The target is an autophagy-related protein from the morel fungus Morchella. Its binding site is a stretch of loop bordered by strands and short helices, with both hydrophobic and polar groups exposed.

Target sequence: MFKDDFNFAIRQEKYMAIMKKYPKCVPIVCESGSRGLHHMCRREFSVERTQTLAGVMWRIRRDAKVSETEALFVMVDGVVQPSSIEMGIIYDWAKDEDGWLYITYVKENTFGEEVKEVKEA

The starting binder, and first lead, is a 72-residue minibinder that presents two helices to this site.

Starting sequence: NDPNMTPADRRQYEAMLAGLLRLVREVDRRLARARRAGASYEELVAIAKEYGRRYRPQRADILAFLREVRSR

All structures and binding outcomes here are predictions from modeled complexes, not measurements. Each candidate is built on the current lead and compared with it. Residues belong to the binder unless marked as the target's.

## Candidate 1

Leu44 to Ala with Tyr55 to Ile is predicted to be severely damaging. In the lead, Leu44 rests against target Ile89, while Tyr55 covers target Val79 and Val80 and hydrogen-bonds to the latter's backbone. Both replacements remove bulk, and no reliable complex emerges, though their separate effects are unknown.

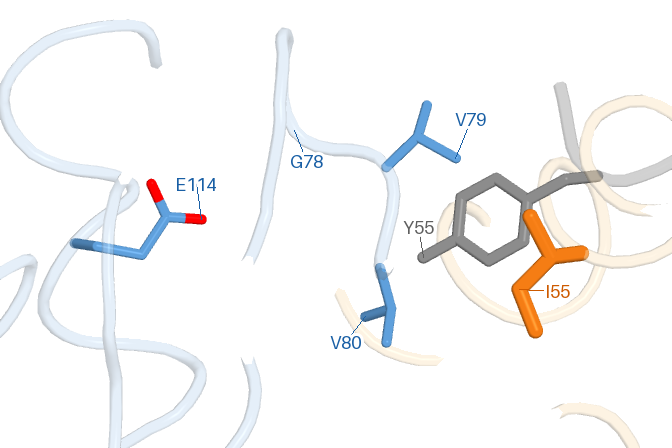
Tyr55 to Ile near target Val79 and Val80, with the old side chain gray, the new one orange and target residues blue. Only one of the repeated predictions is pictured each time, with dashes for its possible hydrogen bonds; the text goes by what most predictions agree on, which may be fewer bonds.

## Candidate 2

Gly52 to Ile is predicted to bind much more tightly. Glycine made no steady contact, whereas isoleucine reaches target Trp93, which Val45 now leaves. A hydrophobic side chain probably fills empty space beside the indole ring. This becomes the current lead.

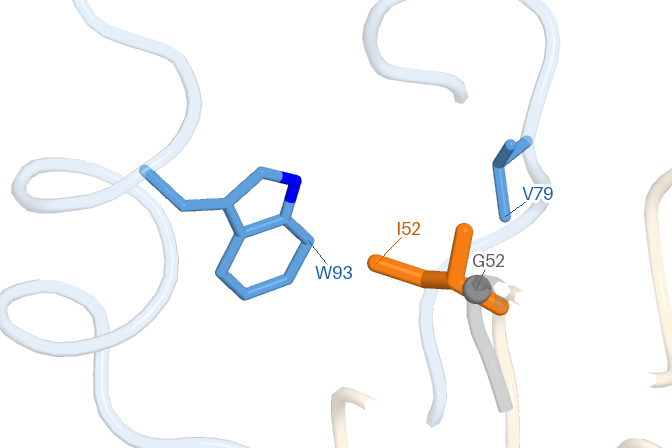
Gly52 to Ile, with target Val79 and Trp93.

## Candidate 3

Asp28 to Ala plus Tyr55 to Glu is predicted to bind far more weakly. Asp28 had hydrogen-bonded to the backbones and side chains of target Ser83 and Ser84, which alanine's methyl cannot do. Glutamate, meanwhile, would bring charge to the target's valines. Either could explain why the binder finds no dependable position.

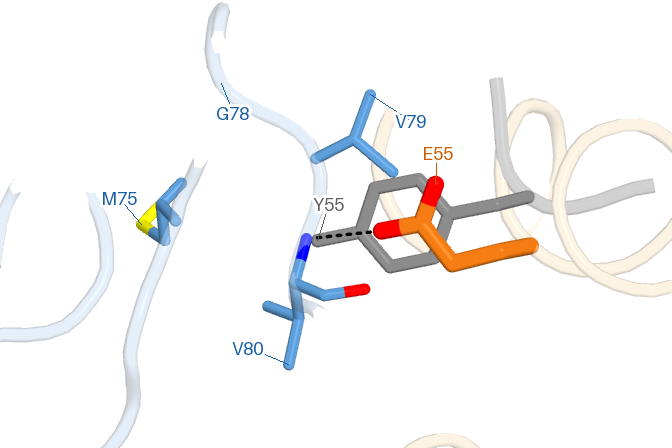
Tyr55 to Glu beside target Val79 and Val80.

## Candidate 4

Replacing both Leu21 and Leu44 with Phe is predicted to be highly damaging. Position 21 keeps target Phe73 but trades target Phe111 for Asn109. Phe44 still meets target Ile89, yet Val45 loses that contact and Arg35 no longer lies against target Glu86. The added bulk may disturb the neighbors' fit.

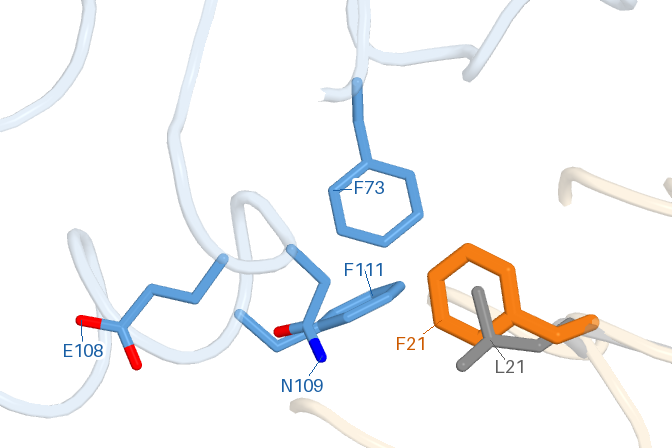
Leu21 to Phe among target Phe73, Asn109 and Phe111.

## Candidate 5

With Ala32 to Arg and Tyr55 to Pro, the binder is predicted to bind more weakly. Position 32 only grazes target Ser84 either way. Proline gives up tyrosine's contacts with target Val79 and Val80 and may distort the second helix. The binder shifts, and Arg59 loses its hydrogen bond to target Gly78.

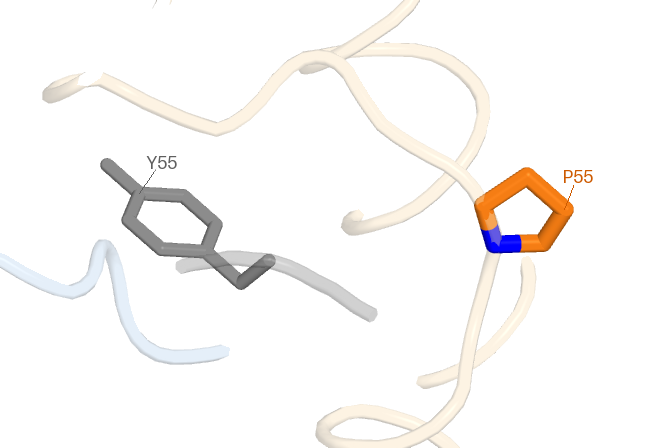
Tyr55 to Pro, with the old binder laid onto the new pose and no target residue close enough to draw.

## Candidate 6

Asp28 to Glu with Arg67 to Ala is predicted to be damaging. Position 67 has no steady contact before or after. Glu28 retains the bonds to target Ser83 and Ser84, but the binder moves: Tyr51 leaves target Pro82, and Tyr55 loses its bond to target Val80. The longer acid may keep its partners at its neighbors' expense.

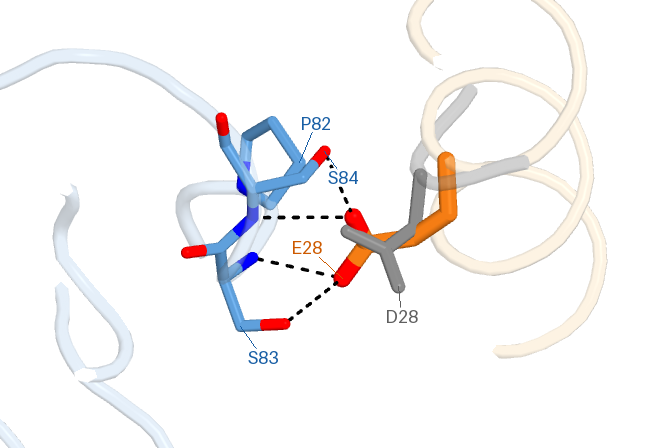
Asp28 to Glu at target Pro82, Ser83 and Ser84.

## Candidate 7

Asp28 to Tyr together with Tyr41 to Arg is predicted to bind much more weakly. A large ring replaces the small acid that held the target's serines. Tyr41, which lay against target Ile89 and hydrogen-bonded to target Asp92, becomes a flexible cation. With both changed, the modeled placement is unreliable.

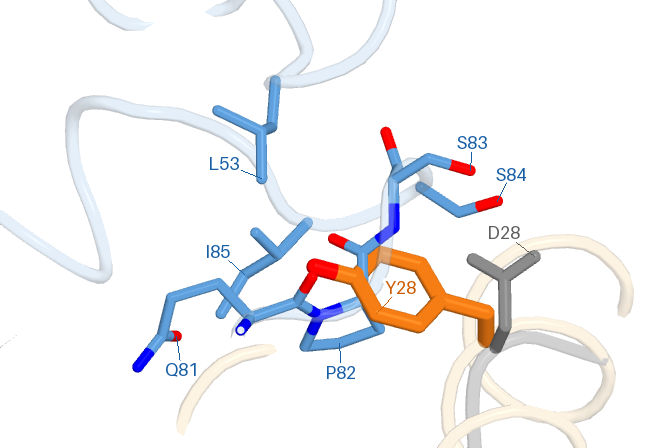
Asp28 to Tyr, laid onto the earlier design's pose, near target Pro82, Ser83 and Ser84.

## Candidate 8

The pair Tyr51 to Arg and Ile52 to Pro is predicted to be very damaging. Tyr51 had spanned target Val79, Val80 and Pro82, and Ile52 had met target Trp93. Charge on this hydrophobic patch and a proline within the helix are both plausible reasons why no convincing complex forms.

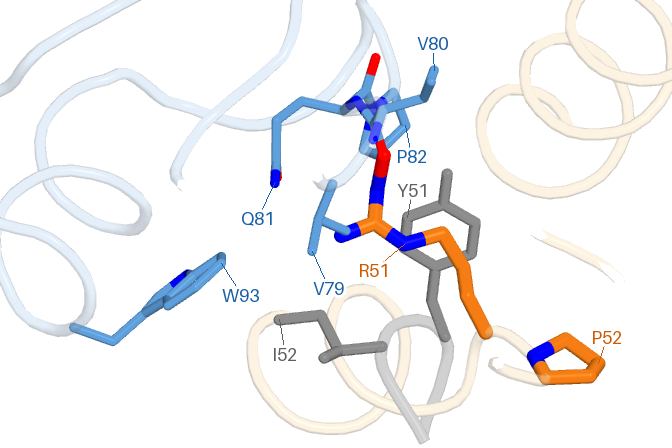
Tyr51 to Arg and Ile52 to Pro, with target Val79, Val80, Pro82 and Trp93.

## Candidate 9

Arg35 to His with Leu44 to Trp is predicted to bind far more weakly. Histidine, shorter and mostly neutral, is a poor substitute in Arg35's salt bridge to target Glu86, and tryptophan may crowd leucine's spot at target Ile89. The model is too uncertain to show new contacts.

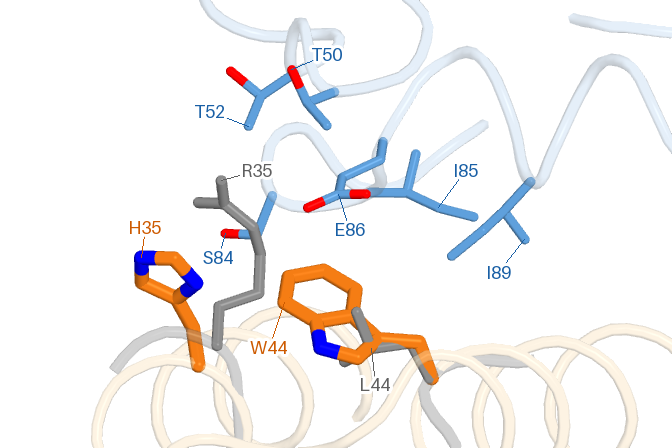
Leu44 to Trp and Arg35 to His near target Glu86 and Ile89.

## Candidate 10

Ile52 to Phe is predicted to bind more weakly. The ring keeps target Trp93 and adds target Val79 and Gln81, but neighboring Tyr51 loses its snug fit against target Val80. Extra contacts need not help: this space seems to suit a medium side chain better than either glycine or a ring.

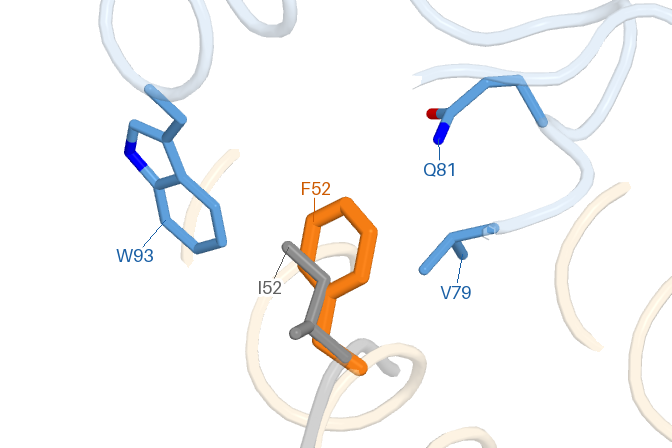
Ile52 to Phe among target Val79, Gln81 and Trp93.

## Candidate 11

Combining Ala32 to Leu with Arg35 to Gln is predicted to be damaging. Leu32, like alanine, only brushes target Ser84. Gln35 swaps the salt bridge with target Glu86 for a hydrogen bond to the backbone of target Ser84, making lost charge the likelier cause.

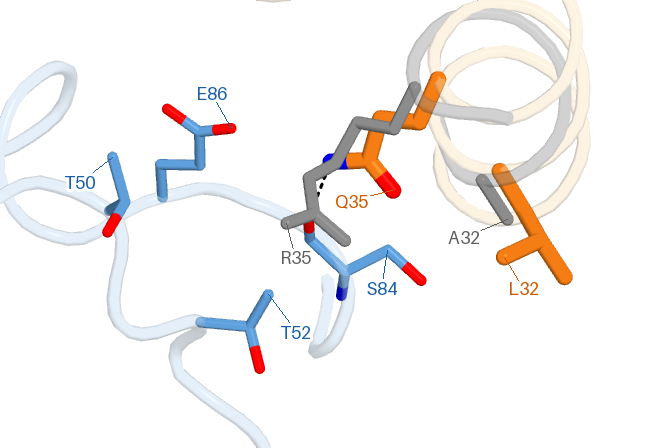
Arg35 to Gln and Ala32 to Leu, with target Ser84 and Glu86.

## Candidate 12

For Tyr41 to Asn with Arg59 to Ser, the prediction is severely damaging, and no trustworthy arrangement appears. Tyr41 had reached target Ile89 and Asp92, while Arg59 had bonded to the backbone of target Gly78 and touched target Val118. Both replacements are probably too short for those roles.

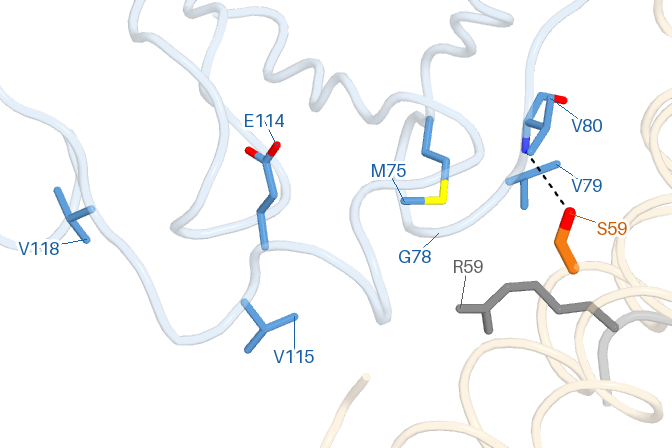
Arg59 to Ser near target Gly78 and Val118.

## Candidate 13

Pro57 to Gly with Arg59 to Lys is predicted to be advantageous. Lysine keeps the bond to target Gly78 and leans on target Val115 instead of Val118. Tyr13 gains a bond to the backbone of target Gly112, although Tyr55 loses its bond to target Val80. Position 57 makes no steady contact, but removing proline may relax the helix, so credit cannot be divided. Both replacements enter the current lead.

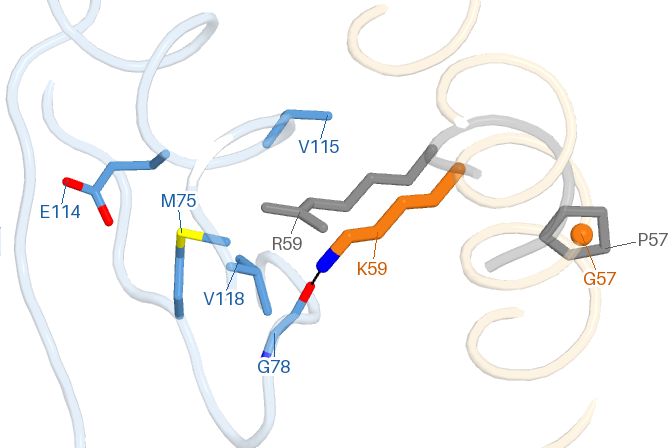
Arg59 to Lys and Pro57 to Gly, with target Gly78, Val115 and Val118.

## Candidate 14

Leu20 to Gln plus Tyr55 to Ser is predicted to bind much more weakly. Position 20 loses its light contact with target Phe111 and Val115. Ser55 only skims target Val79, where tyrosine covered both valines. Since Tyr55's hydrogen bond was already absent, lost hydrophobic cover is a likelier explanation.

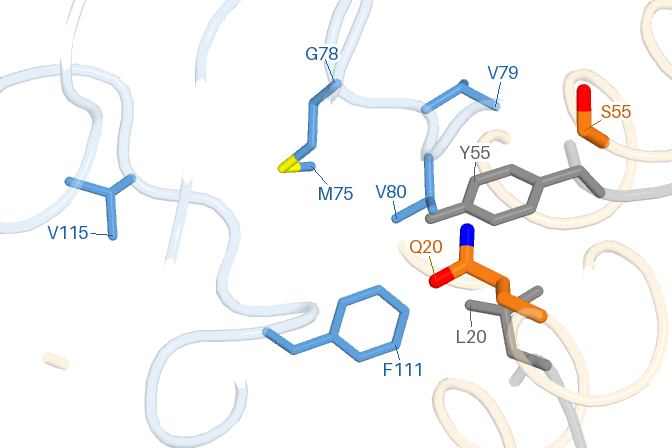
Tyr55 to Ser and Leu20 to Gln, with target Val79, Val80, Phe111 and Val115.

## Candidate 15

Tyr13 to Thr with Leu21 to Phe is predicted to be tolerated, with little change. The bond to target Gly112 disappears, and Phe21 keeps target Phe73 but not Phe111, while Lys59 gains a salt bridge to target Glu114. This suggests that Phe44 was the larger problem in candidate 4, though the backgrounds differ. The lead stays.

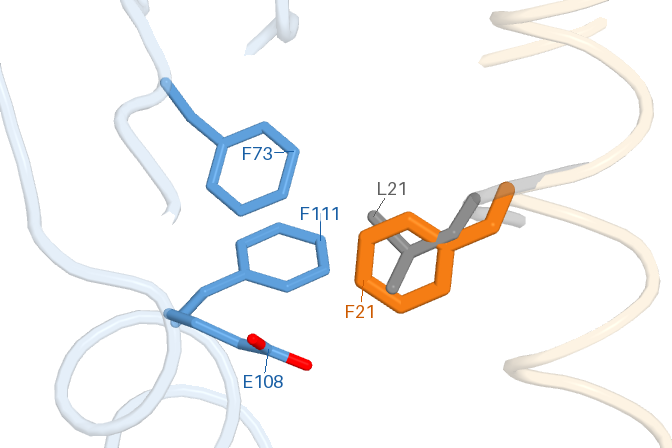
Leu21 to Phe beside target Phe73 and Phe111.

## Candidate 16

Leu17 to Glu is predicted to bind about as well as the current lead and is not kept. Leucine lay against target Gly112 and Val115, whereas glutamate only grazes target Phe111. This edge of the interface may be exposed enough to accept a charge.

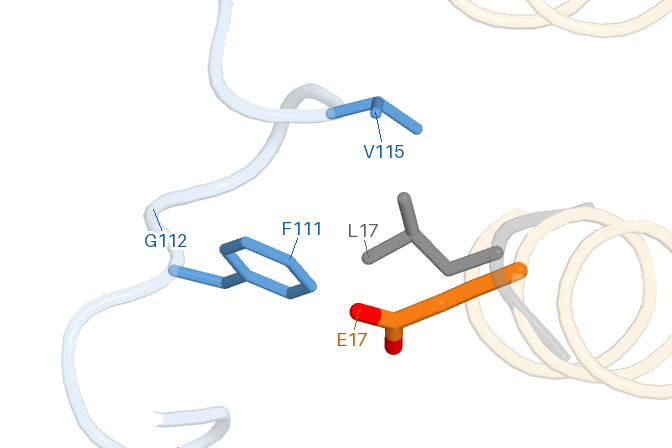
Leu17 to Glu near target Phe111, Gly112 and Val115.

## Candidate 17

On its own, Arg35 to Gln is predicted to be damaging. As in candidate 11, a hydrogen bond to the backbone of target Ser84 replaces the salt bridge with target Glu86. The isolated replacement supports a preference for a long, positive side chain here.

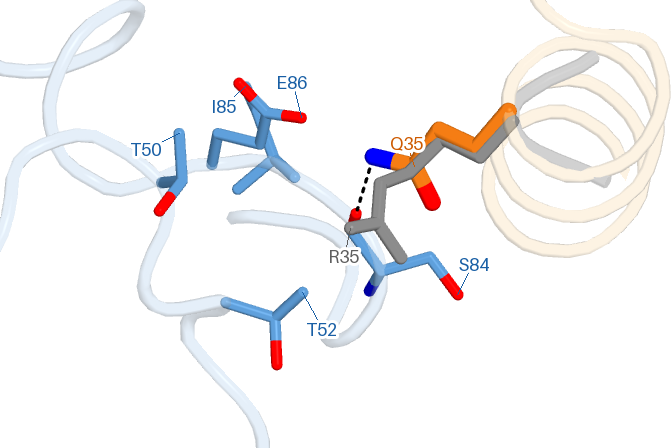
Arg35 to Gln, with target Ser84 and Glu86.

## Candidate 18

Changing both Val45 and Ala48 to Ser is predicted to make the design bind more tightly. Ser45 touches target Ile89 more lightly than valine did, and Ser48 adds a faint contact with target Trp93 to those with Ile85 and Ile89. These contacts hardly explain the gain. Elsewhere, Arg35 reaches target Thr52 and Lys59 pairs with target Glu114, perhaps reflecting better seating. Both serines join the current lead.

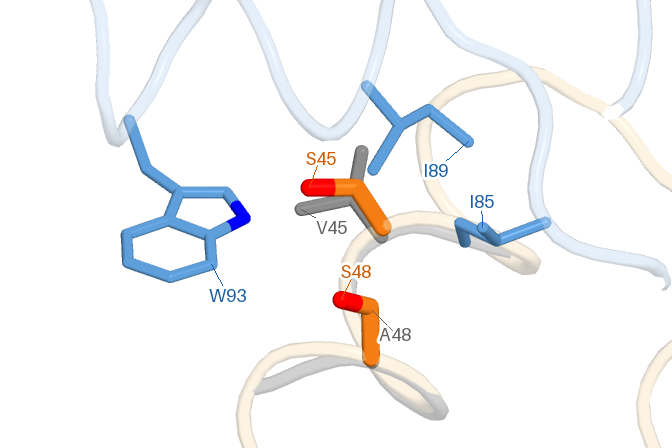
Ala48 to Ser and Val45 to Ser, with target Ile85, Ile89 and Trp93.

## Candidate 19

Tyr51 to Phe with Leu66 to Ala is predicted to be tolerated, bringing no clear gain, so the lead stands. Phe51 keeps target Val79 and Pro82 but loses its contact and hydrogen bond with target Val80. Tyr55 regains its own bond there, possibly compensating. Ala66 gives up only a marginal contact with target Val115.

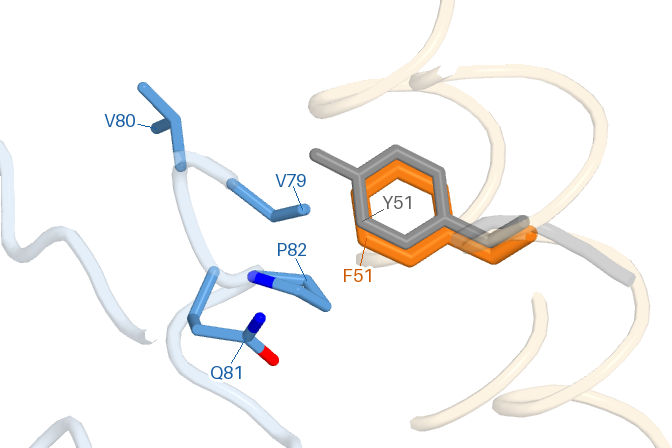
Tyr51 to Phe beside target Val79, Val80 and Pro82.

## What the target wants

The best design is candidate 18, carrying Val45 to Ser, Ala48 to Ser, Gly52 to Ile, Pro57 to Gly and Arg59 to Lys. It is predicted to bind far more tightly than the start, with a confidently modeled interface.

Final sequence: NDPNMTPADRRQYEAMLAGLLRLVREVDRRLARARRAGASYEELSAISKEYIRRYRGQKADILAFLREVRSR

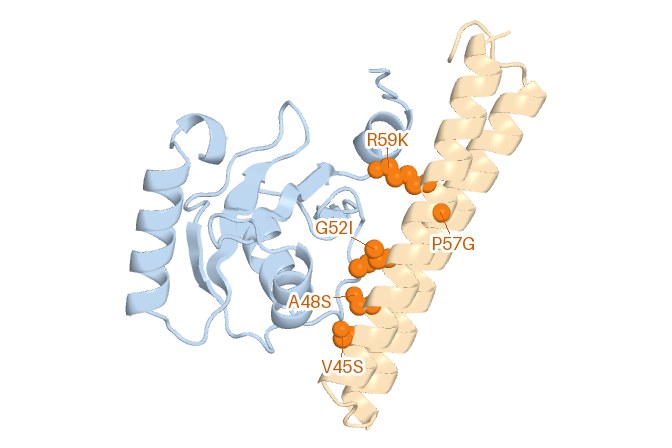
The whole final complex, with the target pale blue, the binder pale orange and side chains that differ from the start as orange spheres.

The predictions favor hydrophobic cover for the target's central loop: aromatic rings at 51 and 55 over target Val79, Val80 and Pro82, and a medium, branched side chain at 52 against target Trp93. Leu44 and Tyr41 cover target Ile89, with serines accepted at 45 and 48.

Around this core, they favor a short acid at 28 for target Ser83 and Ser84, arginine at 35 for target Glu86, and a long cation at 59 for target Gly78 and Glu114. Positions 13, 17, 21 and 66 appear more forgiving.

The predictions disfavor phenylalanine at 52 and a neutral residue at 35. On the less certain evidence of paired replacements, they also argue against removing the rings at 41, 51 or 55, resizing 28 or 44, shortening 59 to serine, and placing proline at 52 or 55.